# Antibody contacts on a charged helix-turn-helix surface

A surface crowded with lysine, arginine and glutamate asks a binder to match charges of both signs at close spacing while covering the nonpolar groups between them. Such a site, on a helix-turn-helix domain-containing protein from Lactobacillales, was the target of an antibody Fv. All structures and effects on binding were computed predictions, not measurements.

Target sequence: MAKKLKLDINTEELIGSREASLEWGKQKDYVRTIYNKYPQRFPEGTIRKFGKQLIVTREGMEAVTGVKRSDLKK

Starting Fv: VH: QVQLVQSGAEVKKPGASVKVSCKASGYNFPLHIINWMRQAPGQGLEWMGWIDPADGDTTYADKFQGRVTFTLDTSISTAYMELSRLRSDDTAVYYCARVEQGRDFPAAGKWGQGTLVTVSS VL: DVVMTQSPLSLPVTLGQPASISCRSSQSLVDYRGVNYLHWYLQKPGQSPQLLIYLASNRYWGVPDRFSGSGSGTDFTLKISRVEAEDVGVYYCMQSLRLPRTFGQGTKLEIK

Predicted starting complex, target first:
Amino acid sequence: MAKKLKLDINTEELIGSREASLEWGKQKDYVRTIYNKYPQRFPEGTIRKFGKQLIVTREGMEAVTGVKRSDLKK
Amino acid sequence: QVQLVQSGAEVKKPGASVKVSCKASGYNFPLHIINWMRQAPGQGLEWMGWIDPADGDTTYADKFQGRVTFTLDTSISTAYMELSRLRSDDTAVYYCARVEQGRDFPAAGKWGQGTLVTVSS
Amino acid sequence: DVVMTQSPLSLPVTLGQPASISCRSSQSLVDYRGVNYLHWYLQKPGQSPQLLIYLASNRYWGVPDRFSGSGSGTDFTLKISRVEAEDVGVYYCMQSLRLPRTFGQGTKLEIK
Repeated sequence: MAKKLKLDINTEELIGSREASLEWGKQKDYVRTIYNKYPQRFPEGTIRKFGKQLIVTREGMEAVTGVKRSDLKK
Repeated sequence: QVQLVQSGAEVKKPGASVKVSCKASGYNFPLHIINWMRQAPGQGLEWMGWIDPADGDTTYADKFQGRVTFTLDTSISTAYMELSRLRSDDTAVYYCARVEQGRDFPAAGKWGQGTLVTVSS
Repeated sequence: DVVMTQSPLSLPVTLGQPASISCRSSQSLVDYRGVNYLHWYLQKPGQSPQLLIYLASNRYWGVPDRFSGSGSGTDFTLKISRVEAEDVGVYYCMQSLRLPRTFGQGTKLEIK
């Protein structure tokens, strides 16, 4: 029994794809590019497209990049 | 099945460079980050960094920054590690390893067989 | 860098007896969700390392159930309930929470 999971706005920080890309030190289209080419790089429930908007969680970014948010340079 | 097959042993002089290949098979190459580690004879494991085949992005451990370069040839599902300005303490077995895919699974579960690089004068 | 300290470094064990290996980290390995980013590898003589336990307590595919992992935060343990001859080798813990990824010094398990 598998369900399509929605992002839980009460327990996950939601980040726009461009903001997430830049926060992880990538070019502005990184998240969109990876999602379009290799969506399975994102764990289920960590990224969702609403029309042209793409929203990702911290968990999704950490999984796809291998870099924890706490390790990002300030 | 998933395999990572590395190039053969190398003997180098101090100051030279070495390039180790890691050919992947049995899976979709862009879906998994490739780590590089090394192990000096009789010693423990040391992480050197990784390369993401999805976009070619690299992360290097500070110790190797400026001497190591990771590259790809995605047409043959192969990753490369090049280490320059070799010294005798770079003598080690070098490993490539694939990060497992799955929920929160950031460990490398499939390793190449290792490549011995010997640096001697 | 997160320093990973294993004990003992040498572990002679009689066949069929239990074995226990400790790994301590200089920083907590638990993330904001409560997940511990600590893994155990076995390197048998002449072979590449092989993954045994991931995320502190999960056995990797094909790993016998005599292997178990436990612990949280900074203190972790790998246990073998009954040591077999094929368990000989060097055991490494590894952390993947922080960059650079770091390994313990290794614990050499031998049959006495």

Residues are numbered sequentially along each chain, and heavy and light denote the binder's chains. Each candidate was made from the best design so far, the incumbent, and compared with it.

## The heavy loops and light CDR3

Heavy Asp55Lys/Gln101Asn rendered the binder far less sticky toward the target in the prediction. Heavy Asp55 had grazed target Tyr30 and Ile34, and heavy Gln101 had hydrogen-bonded to the backbone of target Gln40. The candidate could not be placed reliably. Either the charge reversal or the shorter reach of asparagine may have been responsible.

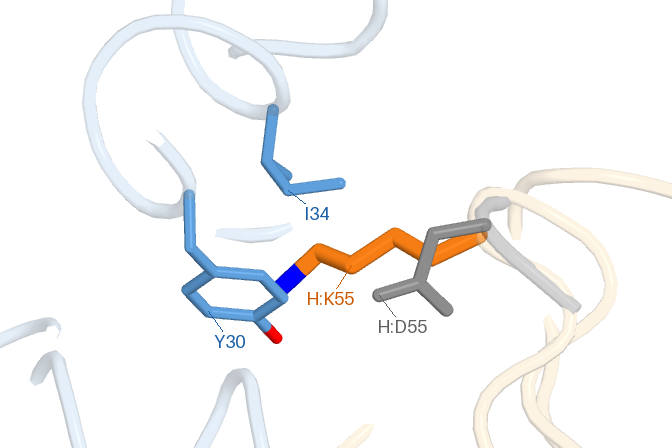
Heavy Asp55Lys is overlaid on the earlier pose near target Tyr30 and Ile34, with the old side chain gray, the new one orange and target residues blue. These views use one predicted model apiece and draw its polar contacts as dashes; the text counts only contacts that most of the models share.

After light Arg98Asn, the binder showed a large loss in predicted affinity. The arginine had hydrogen-bonded to target Ser70, and no dependable binding mode emerged without it. A short, neutral amide probably lacked the reach or charge suited to this spot beside target Asp71.

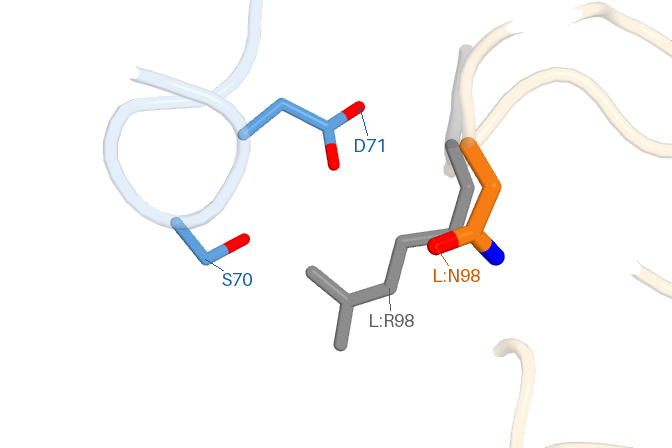
Light Arg98Asn is overlaid on the earlier pose beside target Ser70 and Asp71.

Per the model, heavy Leu31Ser sharply lowered affinity. Leucine had rested against target Tyr38, Gln40 and Arg41, whereas the serine candidate had no well-defined position. A small polar group presumably could not cover the aromatic ring and aliphatic stems of that patch.

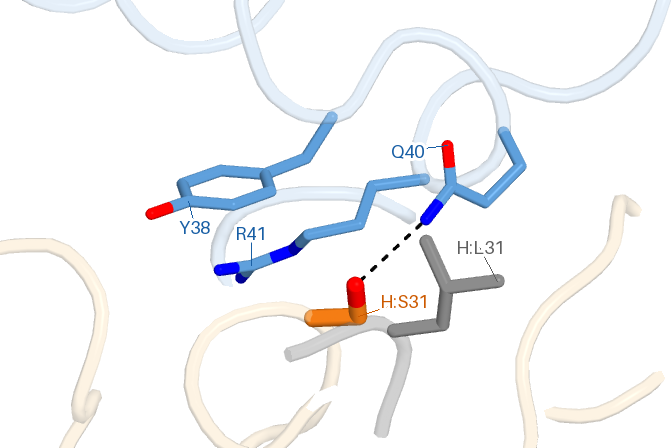
Heavy Leu31Ser is shown with target Tyr38, Gln40 and Arg41.

Given heavy Ala54Gly/Arg103Lys, the candidate was expected to fall far short of the incumbent in binding. Heavy Ala54 had sat against target Tyr38, and heavy Arg103 had only brushed target Glu59. The new complex was uncertain, and the loss of a methyl group could not be separated from the exchange of guanidinium for amine.

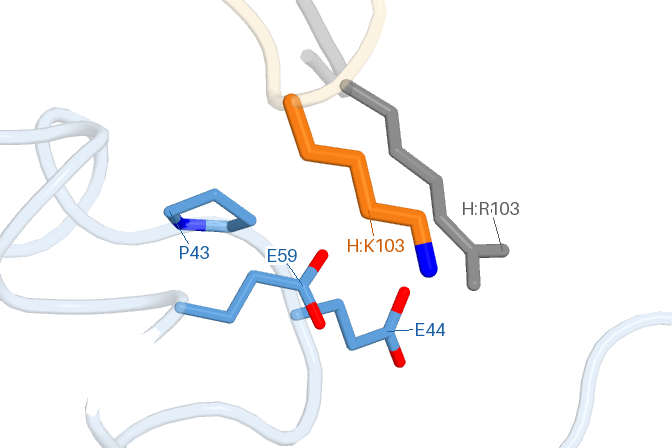
Heavy Arg103Lys is overlaid on the earlier pose near target Pro43, Glu44 and Glu59.

## Light CDR2

Following light Tyr60Phe, the modelled complex was more stable, and this candidate became the incumbent. Neither ring made a persistent contact with the target, so direct contacts did not explain the benefit of removing the hydroxyl.

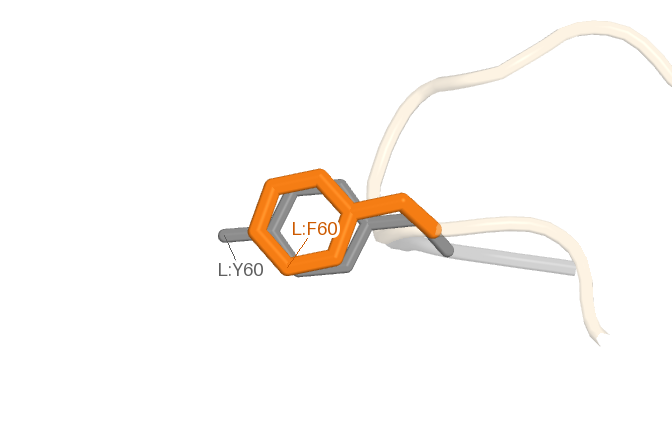
Light Tyr60Phe is shown with no target residue close enough to be drawn.

## Around target Arg41, Glu59 and Lys26

Heavy Ile33Leu/Asp52Leu made the binder much less adherent in the model. Heavy Asp52 had formed a salt bridge with target Arg41, while heavy Ile33 had lightly touched target Arg41, Val64 and Thr65. No trustworthy arrangement was found for the candidate. Depriving the arginine of its counter-charge was a plausible cause, although neither replacement was tested alone.

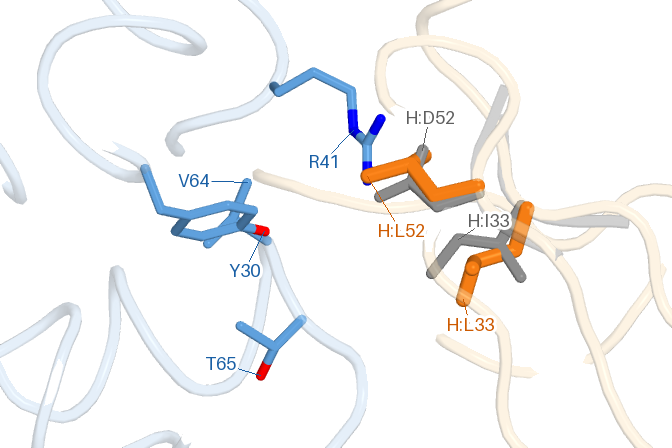
Heavy Ile33Leu/Asp52Leu is overlaid on the earlier pose with target Tyr30, Arg41, Val64 and Thr65.

After heavy Arg103Asn, computed affinity dropped far below the incumbent's. In that incumbent, the arginine was more closely engaged than at the start: it lay against target Pro43 and Glu59, formed a salt bridge with the latter and hydrogen-bonded to the backbone of target Glu44. The candidate could not be positioned with confidence, probably because asparagine offered neither the length nor the charge for these roles.

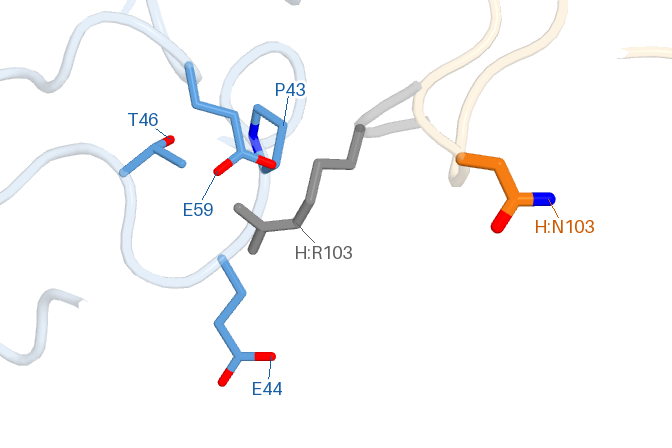
Heavy Arg103Asn is overlaid on the earlier pose with target Pro43, Glu44, Thr46 and Glu59.

According to the model, light Tyr32Gln/Arg33Asn greatly reduced affinity. Light Tyr32 had leaned on target Arg58, and light Arg33 had paired with target Glu59, despite sitting near the like charge of target Lys68. The binder adopted a different pose, in which light Gln32 had no lasting contact and light Asn33 lay against target Gly51, hydrogen-bonding to its backbone. The original pair may therefore have helped to orient the Fv.

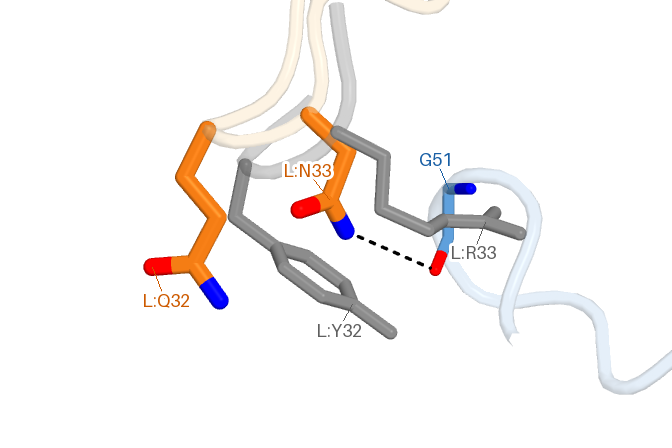
Light Tyr32Gln/Arg33Asn is shown near target Gly51, with the old binder laid onto the new pose.

With heavy Leu31Trp, the candidate was expected to bind far more weakly than the incumbent. Leucine's fit against target Tyr38, Gln40 and Arg41 gave way to an unresolved complex. Together with the serine result, this suggested a need for a medium-sized nonpolar side chain, with indole too bulky.

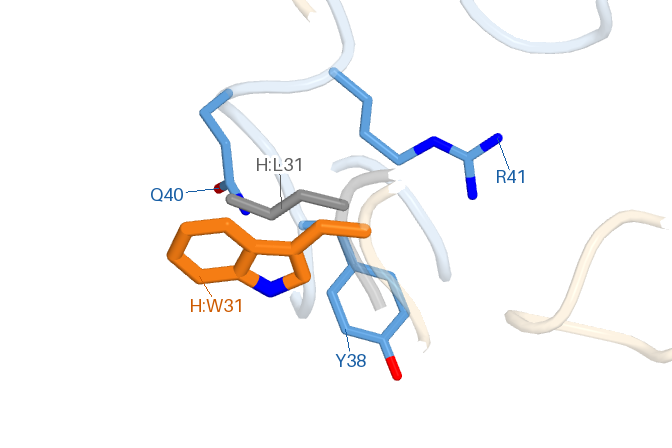
Heavy Leu31Trp is shown with target Tyr38, Gln40 and Arg41.

Following heavy Asp52Ser/light Tyr32Arg, the predicted complex was much less stable. Its geometry was uncertain, but serine could not reproduce the salt bridge to target Arg41, and a positive charge replaced the ring that had met target Arg58. Lost attraction, new repulsion or both could account for the result.

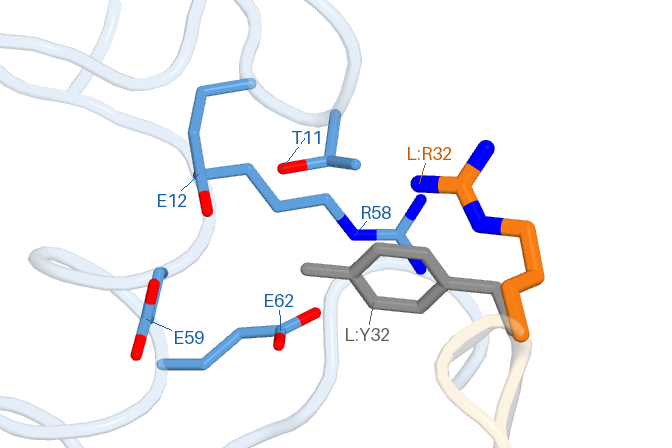
Light Tyr32Arg is overlaid on the earlier pose near target residues including Arg58, Glu59 and Glu62.

Heavy Asp57Ile left the binder less sticky in the prediction. A salt bridge to target Lys26 was reduced to a glancing contact with isoleucine. Light Asp31 gained a salt bridge with target Lys68 elsewhere, but this apparently did not compensate.

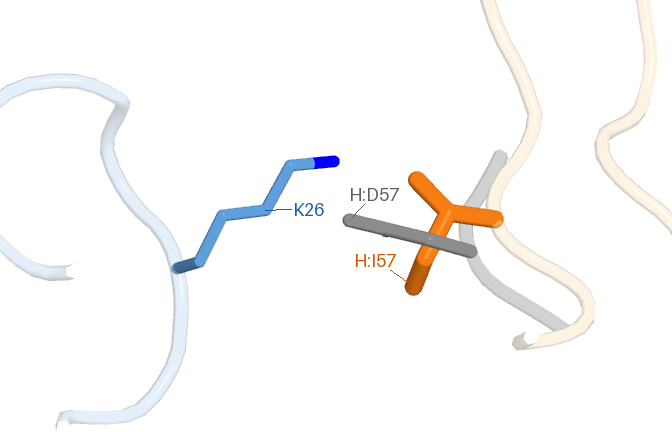
Heavy Asp57Ile is shown with target Lys26.

## The light chain at target Lys68

After light Tyr37Phe/Leu97Phe, the binder showed a gain in predicted affinity, and both replacements were carried forward. Light Phe37 still lay against target Lys68 but lacked the tyrosine's hydrogen bond to it. Light Leu97 had also pressed against that lysine, whereas light Phe97 only skimmed it and target Asp71. These looser contacts did not explain the gain, and neither replacement could be credited individually.

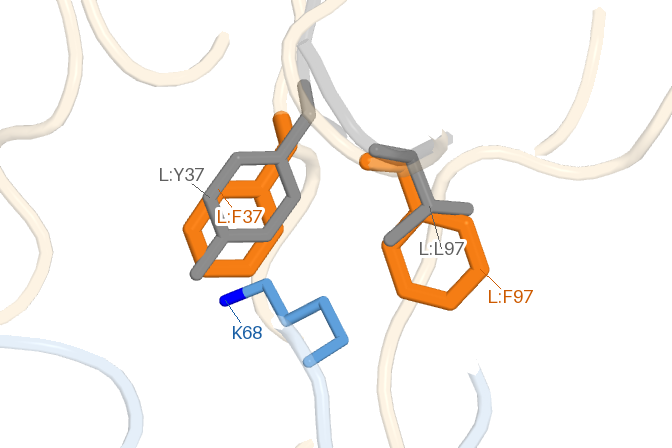
Light Tyr37Phe/Leu97Phe is shown with target Lys68.

## The CDR3 loops and light CDR1

Per the model, heavy Phe105Ala lowered affinity. Neither side chain contacted the target consistently, and the decline came despite a new hydrogen bond from light Tyr32 to the backbone of target Glu59. The ring may have supported the binder's own loop structure, though the contacts did not establish this.

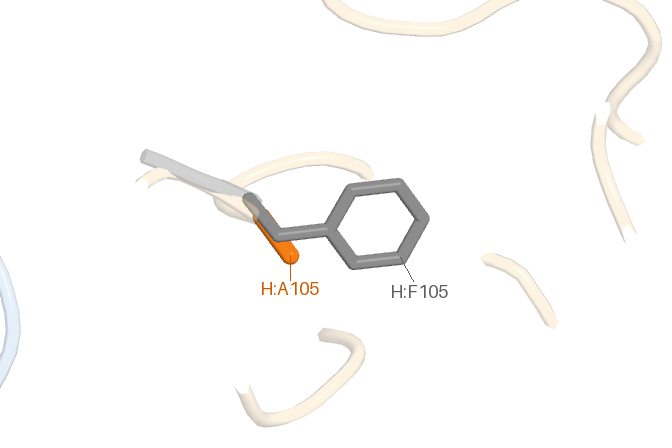
Heavy Phe105Ala is shown with no target residue close enough to be drawn.

Given heavy Gln101Leu/Phe105Ala, the candidate was expected to fall short of the incumbent in binding. Heavy Leu101 lost the hydrogen bond to the backbone of target Gln40 and merely grazed that residue and target Arg41. Heavy Ala105 brushed target Ala63, and light Tyr32 again bonded to the backbone of target Glu59. Because the alanine was already unfavorable alone, the leucine's own effect remained unclear.

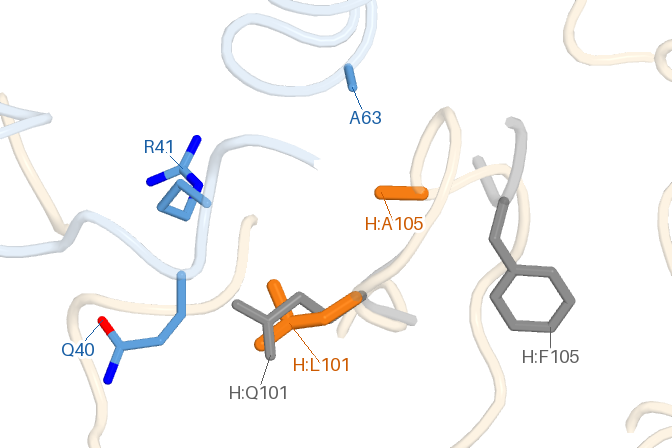
Heavy Gln101Leu/Phe105Ala is shown with target Gln40, Arg41 and Ala63.

Following light Arg98Lys, the modelled complex was about equally stable, and the incumbent was retained. By this stage the arginine formed a salt bridge with target Asp71. Lysine preserved that bridge and rested against the aspartate, while light Asp31 gained a salt bridge with target Lys68. Set beside the asparagine result, this suggested that a long, positive side chain mattered more than the particular cationic group.

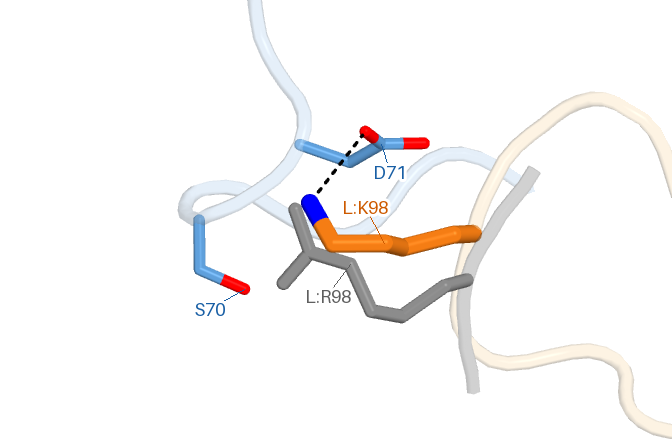
Light Arg98Lys is shown with target Ser70 and Asp71.

Light Arg33Tyr/Arg101Gln rendered the binder far less sticky in the computation. Light Arg33 had supplied a salt bridge to target Glu59, and light Arg101 a hydrogen bond to the backbone of target Gly66. The candidate found no convincing placement. Any relief of repulsion near target Lys68 was apparently outweighed by losing one or both interactions.

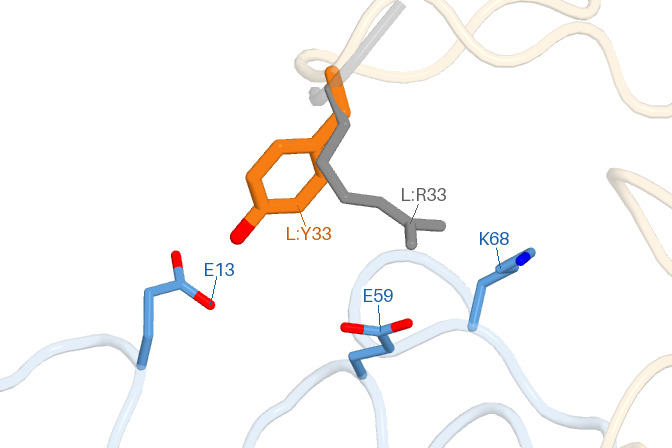
Light Arg33Tyr is overlaid on the earlier pose with target Glu13, Glu59 and Lys68.

After heavy Phe105Ala/light Val30Leu, the binder showed a loss in predicted affinity. Light position 30 had no regular target contact with either side chain, heavy Ala105 only skirted target Lys68, and the bond from light Tyr32 to the backbone of target Glu59 reappeared. The outcome resembled that of the alanine alone, so the leucine evidently did not offset it.

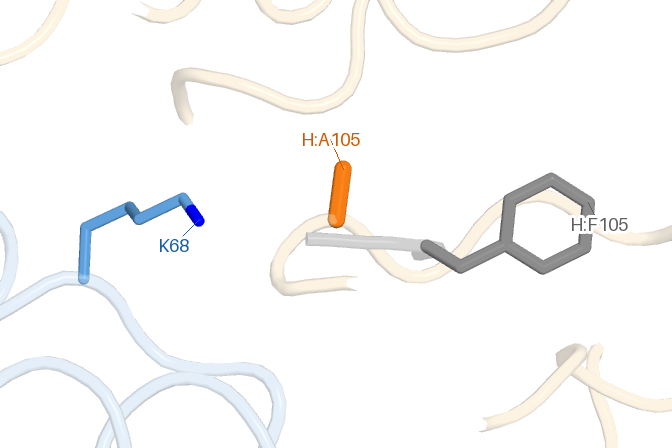
Heavy Phe105Ala is shown with target Lys68.

## The whole interface

The best design carried light Tyr37Phe/Tyr60Phe/Leu97Phe with an unchanged heavy chain. It was predicted to bind far better than the starting Fv, and its interface was modelled with confidence.

Final Fv: VH: QVQLVQSGAEVKKPGASVKVSCKASGYNFPLHIINWMRQAPGQGLEWMGWIDPADGDTTYADKFQGRVTFTLDTSISTAYMELSRLRSDDTAVYYCARVEQGRDFPAAGKWGQGTLVTVSS VL: DVVMTQSPLSLPVTLGQPASISCRSSQSLVDYRGVNFLHWYLQKPGQSPQLLIYLASNRFWGVPDRFSGSGSGTDFTLKISRVEAEDVGVYYCMQSFRLPRTFGQGTKLEIK

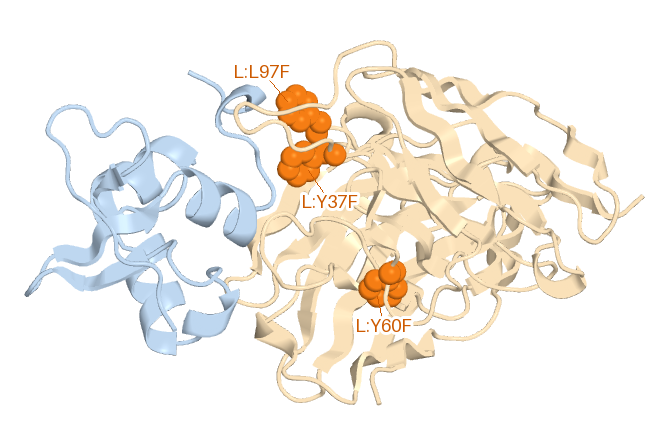
The final complex is shown with the target pale blue, the binder pale orange and the side chains that differ from the start as orange spheres.

The predictions favored a binder that matched this target's charges locally. That meant carboxylates at heavy 52 and 57 for target Arg41 and Lys26, arginines at heavy 103 and light 33 for target Glu59, and arginine or lysine at light 98 for target Asp71. Single replacements supported heavy 57, heavy 103 and light 98, whereas the evidence for the others came from paired changes.

Between the charges, the models favored a medium-sized nonpolar residue, leucine, at heavy 31 against target Tyr38. Paired changes also argued, less directly, for keeping heavy Ala54 against the same ring, light Tyr32 against target Arg58, and the hydrogen bonds from heavy Gln101 and light Arg101 to the target backbone. Phenylalanine was preferred at light 60, at light 37 and 97 jointly, and over alanine at heavy 105, although target contacts did not show why.

The predictions weighed against neutralizing salt-bridge partners, making heavy 31 much smaller or larger, and assuming that an aromatic residue was dispensable because it did not touch the target.